A glutamate with a tyrosine for its neighbour sits on the helical surface of a Lacal_2735 family protein from Psychroserpens sp., the target of this nanobody design. All structures and binding effects described here come from computation, and none has been measured.

Target sequence: MREITKPSVVITIDNLIKEKQLLVAQYSVLIEDAYNYMENDNELSDIFEYEATQVMHRITQLDTKLSLSLV

Starting nanobody: QVQLVESGGGSVQAGGSLRLSCAASGNTYSIQSMGWFRQAPGKEREGVAALRTGDGSTYYADSVKGRFTVSLDNAKNTVYLQMNSLKPEDTALYYCAAGLGFLYGGYISDRLMTYWGQGTQVTVSA

This is the structural model for those sequences.
Amino acid sequence: MREITKPSVVITIDNLIKEKQLLVAQYSVLIEDAYNYMENDNELSDIFEYEATQVMHRITQLDTKLSLSLV
Amino acid sequence: QVQLVESGGGSVQAGGSLRLSCAASGNTYSIQSMGWFRQAPGKEREGVAALRTGDGSTYYADSVKGRFTVSLDNAKNTVYLQMNSLKPEDTALYYCAAGLGFLYGGYISDRLMTYWGQGTQVTVSA
């Protein structure tokens, strides 16, 4: 359970947009790291790629929520 | 935005114990991991202990296994680091961090972290 100091919570379209922006930035970092380690540490590269895949899945779920909220 | 506020740092003699706390506030819905990093002067910041918020799995750096325990109180959105059997080499600025990364393979990387606290100093004297 998280602390909510205001119903800002109003878990709102603005909050979803900000969350998406963070996920997209994280995705970009992880893909670059996967690429940078591909030749030097294949296991670490695979770790970063898997993390990026999980982030992309979250982005896709959030896009669905945003589409439904904006209608 | 998530704010992280650490507390519990201080000075202690070798062999002693400290417990760090990190209270998270704000929109924590997307956080997948929380944990602790440390940086001693002149060294790179290193991961110490972290947990995956979804299933509670915990991961530790080899240098602290068996001595440190990370835990989460979901009701308070607070992560703890219990540090036992402290050694002078544990002296560092300890940061709480929270992120969107899943900690795959137990790899504790600052590249997986989005939010950082300001740090709390831990000093262990011989």

Residues are numbered sequentially along each chain, without an antibody numbering scheme. That glutamate, target E51, initially hydrogen-bonds to the backbone of binder F102, L103 and Y104 in the CDR3 loop. Every mutation is in the binder, and each trial is compared with the baseline, the best design so far.

What happens when CDR3 receives L100N and L112I?

Result: Predicted affinity is about the same, and the baseline stays. Binder L100 rests against target L22, L23 and Q26, whereas N100 meets target R58 in a shifted pose. Binder I112 keeps the leucine's contact with target E51 and adds a backbone hydrogen bond to Q26, so gains may offset losses.

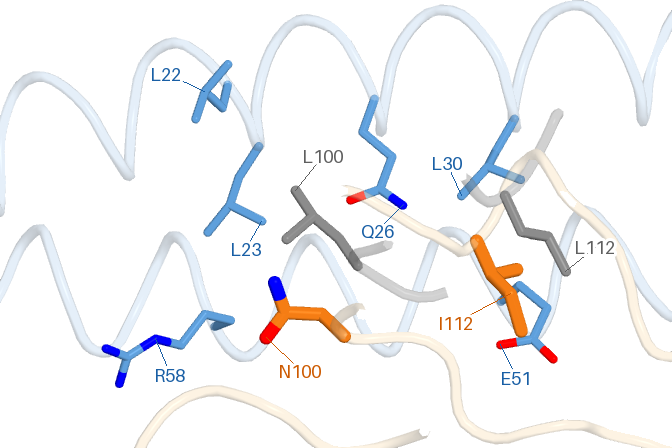
L100N and L112I, with old side chains in gray, new ones in orange, and target residues including L22, Q26, E51 and R58 in blue. These views use one predicted model apiece and draw its polar contacts as dashes; the discussion ignores those that don't recur across predictions.

What if the same leucines become tyrosines, through L100Y and L112Y?

Result: The pair is computed to be unfavorable and is dropped. The leucines lie against target L22, L23, Q26 and E51, but the variant cannot be placed reliably. One or both rings may be too bulky.

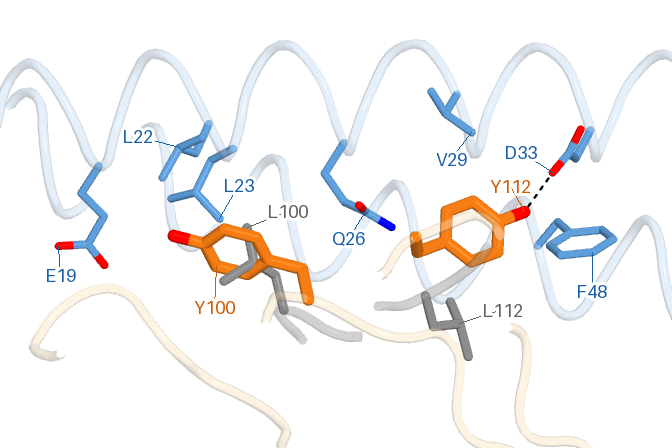
L100Y and L112Y with target residues including L22, L23, Q26 and F48.

What does G105R do in the middle of CDR3?

Result: The modelled interface improves, and G105R enters the baseline. The glycine has no steady partner, while the arginine just grazes target I47, and binder F102 gains contact with target Y50. Such light contact explains little, though a positive charge may suit the acidic surface around target E43.

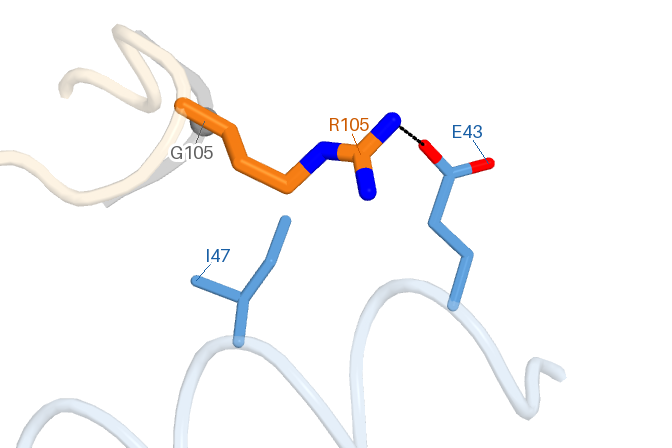
G105R beside target E43 and I47.

How do L100I and F102T fare together in CDR3?

Result: Predicted affinity is higher, and both are carried forward. The pose shifts, taking binder position 100 from target L22, L23 and Q26 to V55 and R58. Binder T102 gives up the phenylalanine's contact with target Y50 but keeps the backbone hydrogen bond to E51, and binder R105 now reaches target E43. Branched isoleucine may fit well between a valine and an arginine's hydrocarbon stem, although neither mutation can be credited alone.

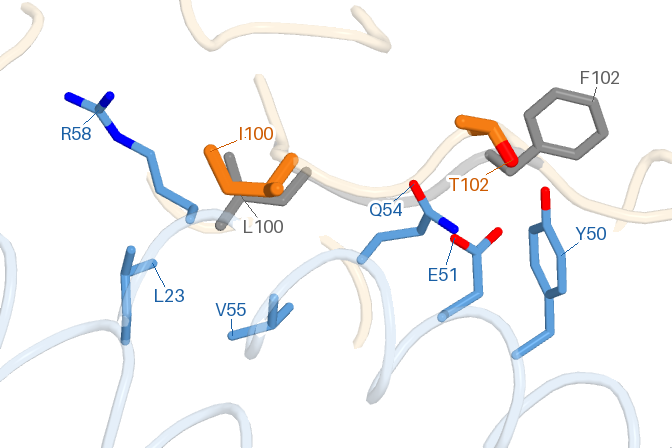
L100I and F102T near target Y50, E51, V55 and R58, with the old binder laid onto the new pose.

What about the neighbouring CDR3 mutations G101N and T102Y?

Result: The modelled interface deteriorates sharply, so neither is kept. Binder G101 only brushes target E51 and Q54, whereas N101 hydrogen-bonds to target Q26, and binder Y102 restores a ring against target Y50. However, the pose moves, separating binder I100 from target R58 and binder R105 from target E43. The new contacts seem to come at the cost of a better loop placement.

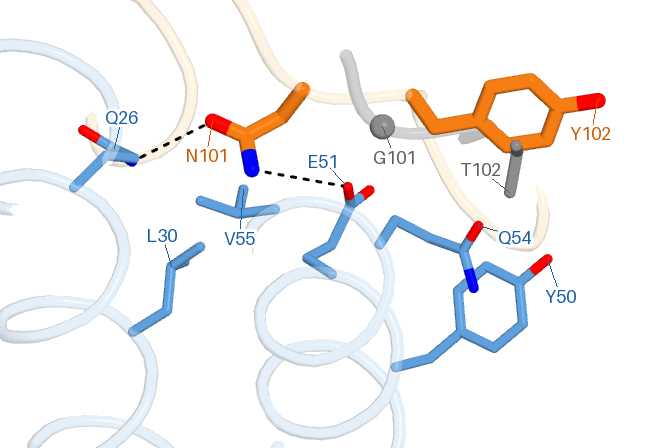
G101N and T102Y among target Q26, Y50, E51 and Q54.

What follows from Y29D in CDR1 and L112G in CDR3?

Result: The pair is predicted to be helpful and joins the baseline. Binder D29 gives up the tyrosine's hydrogen bonds to target R58 and K65. Binder G112 loses the leucine's packing against target L30, F48 and E51, retaining its backbone bond to Q26. The backbone of binder residues 102 to 104 releases target E51, and binder T102 bonds to target Q54 instead. These losses do not readily explain a gain, but removing bulk may let the loop settle differently.

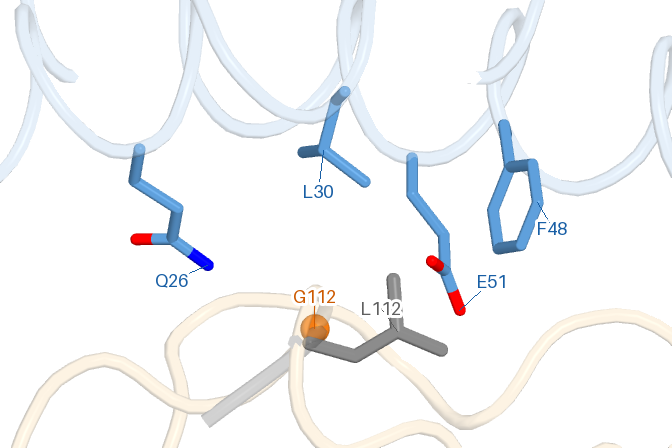
L112G with target Q26, L30, F48 and E51.

How does CDR3 respond to Y104L and R111F?

Result: Predicted affinity is far lower, and the baseline stands. There, binder Y104 lies against target I47 and Y50, while binder R111 runs along target L30 and F48 and forms a salt bridge with D33. The variant has no dependable pose. Phenylalanine cannot replace that charge pairing, though losing the tyrosine ring may also matter.

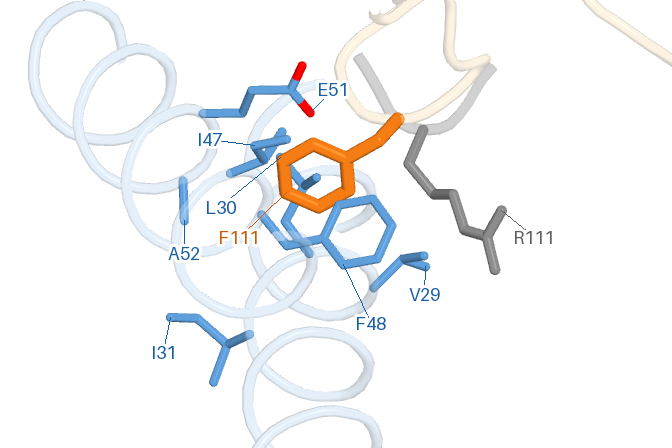
R111F laid onto the earlier design's pose, near target L30, I47, F48 and E51.

What comes of pairing S30H in CDR1 with Y107W in CDR3?

Result: The combination is computed to be strongly unfavorable and is set aside. Binder H30 keeps the serine's contact with target R58 and adds a hydrogen bond to E19. Binder W107 covers target L44 and I47, as the tyrosine does. Binder T102 switches from target Q54 back to E51, which may signal a less suitable loop position, but the local contacts do not explain so large a loss.

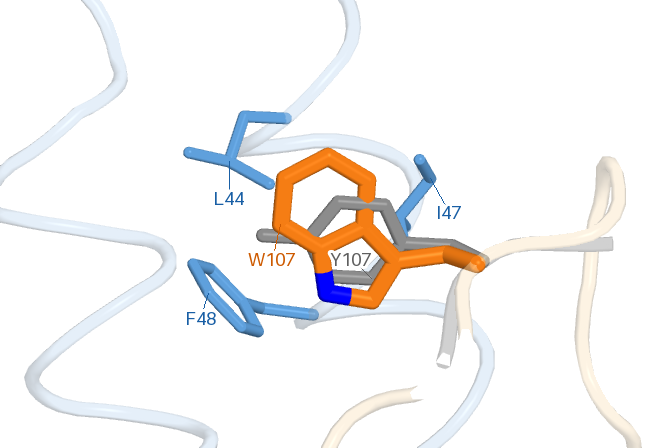
Y107W beside target L44, I47 and F48.

What is the effect of R52N in CDR2 with G101V in CDR3?

Result: The change is computed to be favorable, and both mutations are retained. Binder V101 packs against target E51 and Q54, where glycine only skims Q54. Binder Y107 also gains target F48, and binder S109 hydrogen-bonds to target E51. Binder position 52 has no steady contact before or after, so valine filling a gap is a plausible explanation, but an indirect effect of R52N remains possible.

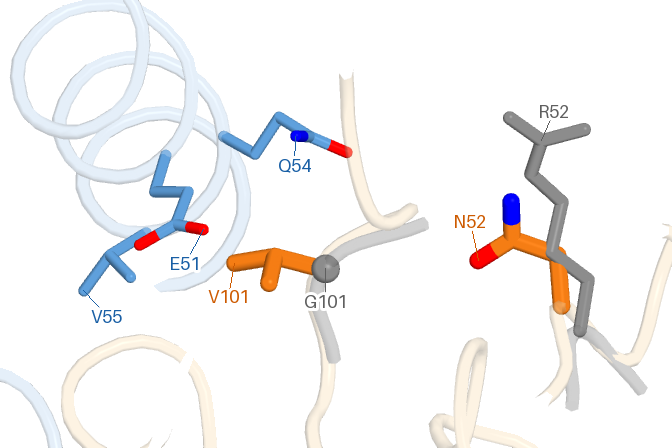
G101V and R52N, shown with target E51, Q54 and V55.

Does one more carbon at that CDR3 position, through V101I, make a difference?

Result: The mutation is predicted to be harmless but brings no clear gain, so valine stays. Both side chains sit against target E51 and Q54, suggesting that either branched hydrophobic residue can cover the carbon portions of these polar neighbours.

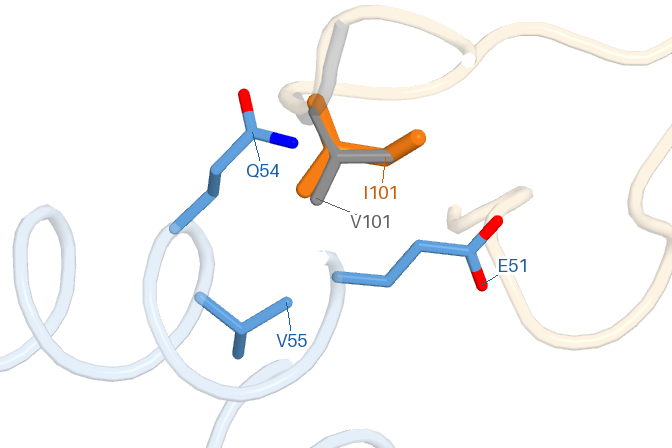
V101I next to target E51, Q54 and V55.

Where do N27V in CDR1 and R105Y in CDR3 leave the design?

Result: The modelled interface holds roughly level, and the baseline is unchanged. Binder V27 loses the asparagine's faint contacts with target E19 and R58. Binder Y105 has no steady partner, whereas R105 touches target I47 and forms a salt bridge with E43. That bridge therefore appears dispensable in this setting, despite the earlier benefit of G105R.

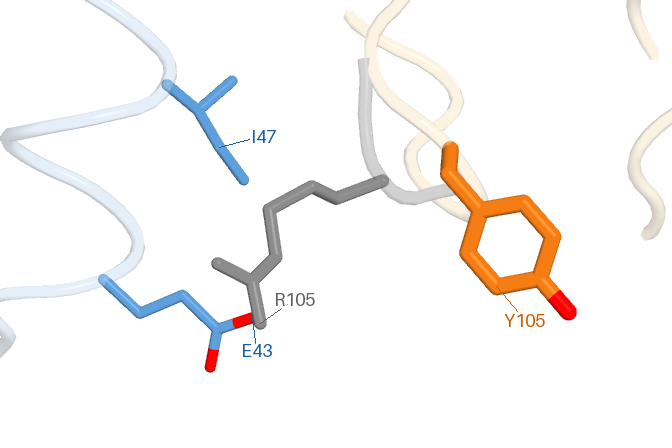
R105Y with target E43 and I47.

What if I100L and V101G return two CDR3 positions to their starting residues?

Result: Predicted affinity is lower, and the reversal is rejected. Binder I100 touches target L23, V55 and R58, but leucine retains only R58. Glycine reduces the valine's packing against target E51 and Q54 to glancing contacts with Y50 and Q54, and binder T102 loses its backbone bond to target Q54. Together, the two beta-branched residues seem to seat the loop more snugly.

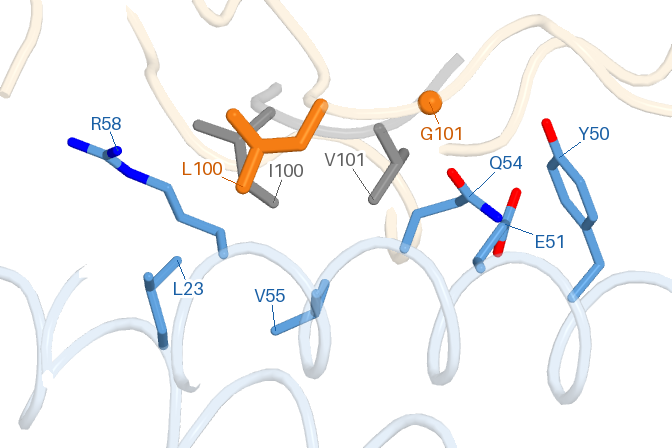
I100L and V101G among target L23, E51, Q54, V55 and R58.

How do polar side chains, I100Q and V101K, behave at these positions?

Result: They are predicted to be very harmful and are not adopted. No trustworthy pose emerges to replace the baseline's packing against target L23, V55, R58, E51 and Q54. Although lysine could in principle pair with target E51, long polar side chains may fit poorly where compact hydrophobic ones sit.

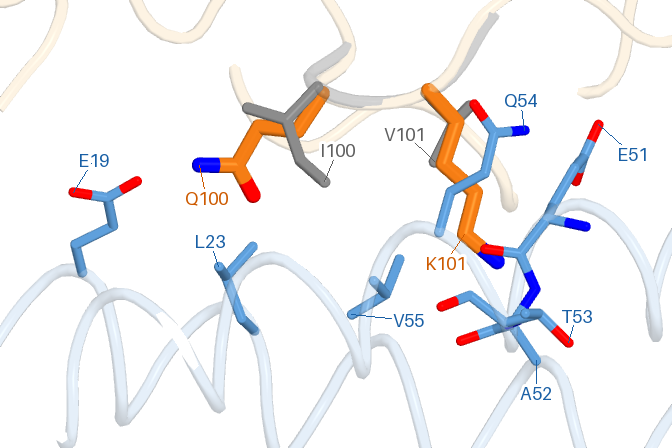
I100Q and V101K laid onto the earlier design's pose, near target L23, E51, Q54 and V55.

What do T102L and R111Y do in CDR3?

Result: The modelled interface deteriorates greatly, leaving the baseline in place. Binder T102 has a backbone bond to target Q54, and binder R111 pairs with target D33, but the variant's placement is too uncertain to assign contacts. Losing the positive charge is a possible cause, as is crowding by the larger leucine.

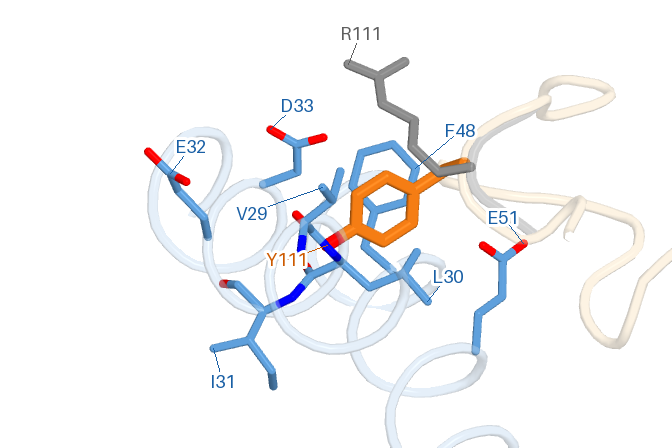
R111Y laid onto the earlier design's pose, with target L30, D33, F48 and E51.

And what of Y107M and R111V in the same loop?

Result: Predicted affinity is much lower, and both are discarded. Binder Y107 spans target L44, I47 and F48, and binder R111 extends past target L30 to D33. With no reliable model of the new complex, the reasons are inferred: methionine lacks the ring's broad face, and valine has neither the arginine's reach nor its charge.

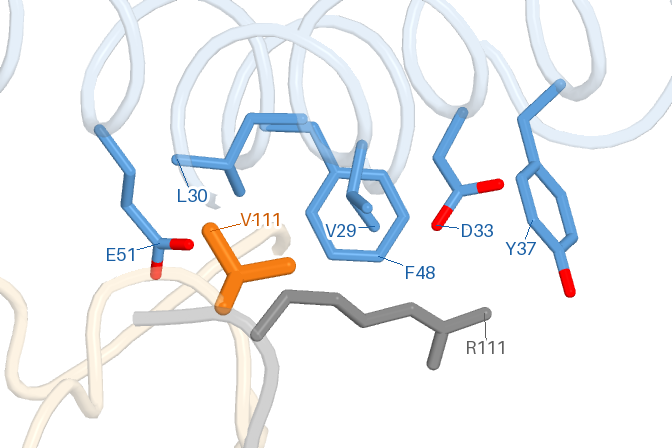
R111V laid onto the earlier design's pose, with target L30, D33, Y37 and F48.

What happens with V101T and T114I, on opposite sides of CDR3?

Result: The pair is computed to be highly unfavorable and is not kept. Binder T101 touches target E51 and Q54 as valine does, but puts a hydroxyl in place of a methyl. Binder T114 contacts target L22 and hydrogen-bonds to Q26, whereas I114 rests on target L23 and Q26 without that bond. Either the added polarity or the missing bond could be responsible.

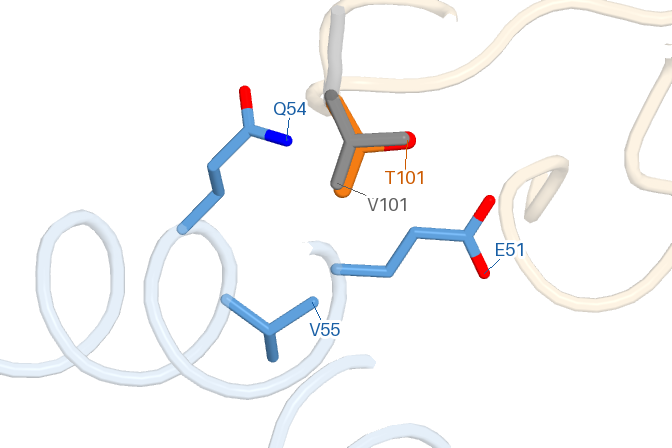
V101T beside target E51, Q54 and V55.

The best design overall carries Y29D, R52N, L100I, G101V, F102T, G105R and L112G. Its interface is confidently modelled, and its predicted affinity is far higher than that of the starting nanobody.

Final nanobody: QVQLVESGGGSVQAGGSLRLSCAASGNTDSIQSMGWFRQAPGKEREGVAALNTGDGSTYYADSVKGRFTVSLDNAKNTVYLQMNSLKPEDTALYYCAAGIVTLYRGYISDRGMTYWGQGTQVTVSA

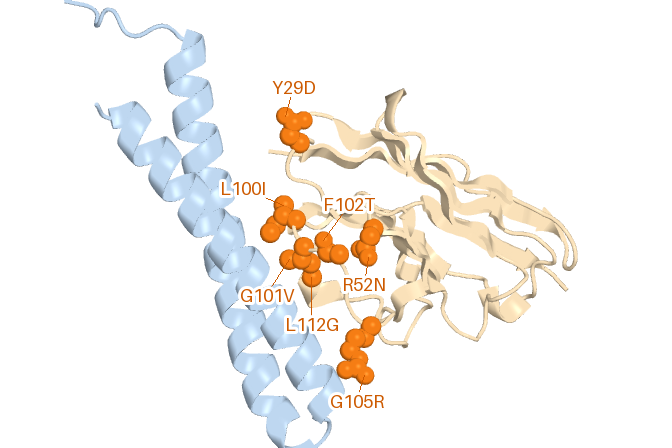
The whole final complex, with the target in pale blue, the binder in pale orange, and side chains that differ from the start as orange spheres.

For this target, the predictions favor an interface carried by CDR3. They prefer branched hydrophobic residues at binder positions 100 and 101: isoleucine against target L23, V55 and R58, then valine or isoleucine against target E51 and Q54. Small residues appear to suit binder positions 102 and 112, where threonine and glycine make backbone bonds to target Q54 and Q26, respectively. Binder Y104 and Y107 cover the patch formed by target L44, I47, F48 and Y50, while binder R111 combines packing on target L30 and F48 with a salt bridge to D33. Binder T114 and the backbone just before it hydrogen-bond to target Q26, binder S109 bonds to target E51, and binder Y115 leans on target L22. Binder position 105 prefers arginine to glycine but seems to tolerate tyrosine.

The predictions argue against polar residues at binder position 101, bulky ones at 102 or 112, and replacing binder Y104, Y107, R111 or T114. Each of these warnings rests on paired mutations, so the share due to any single position remains uncertain.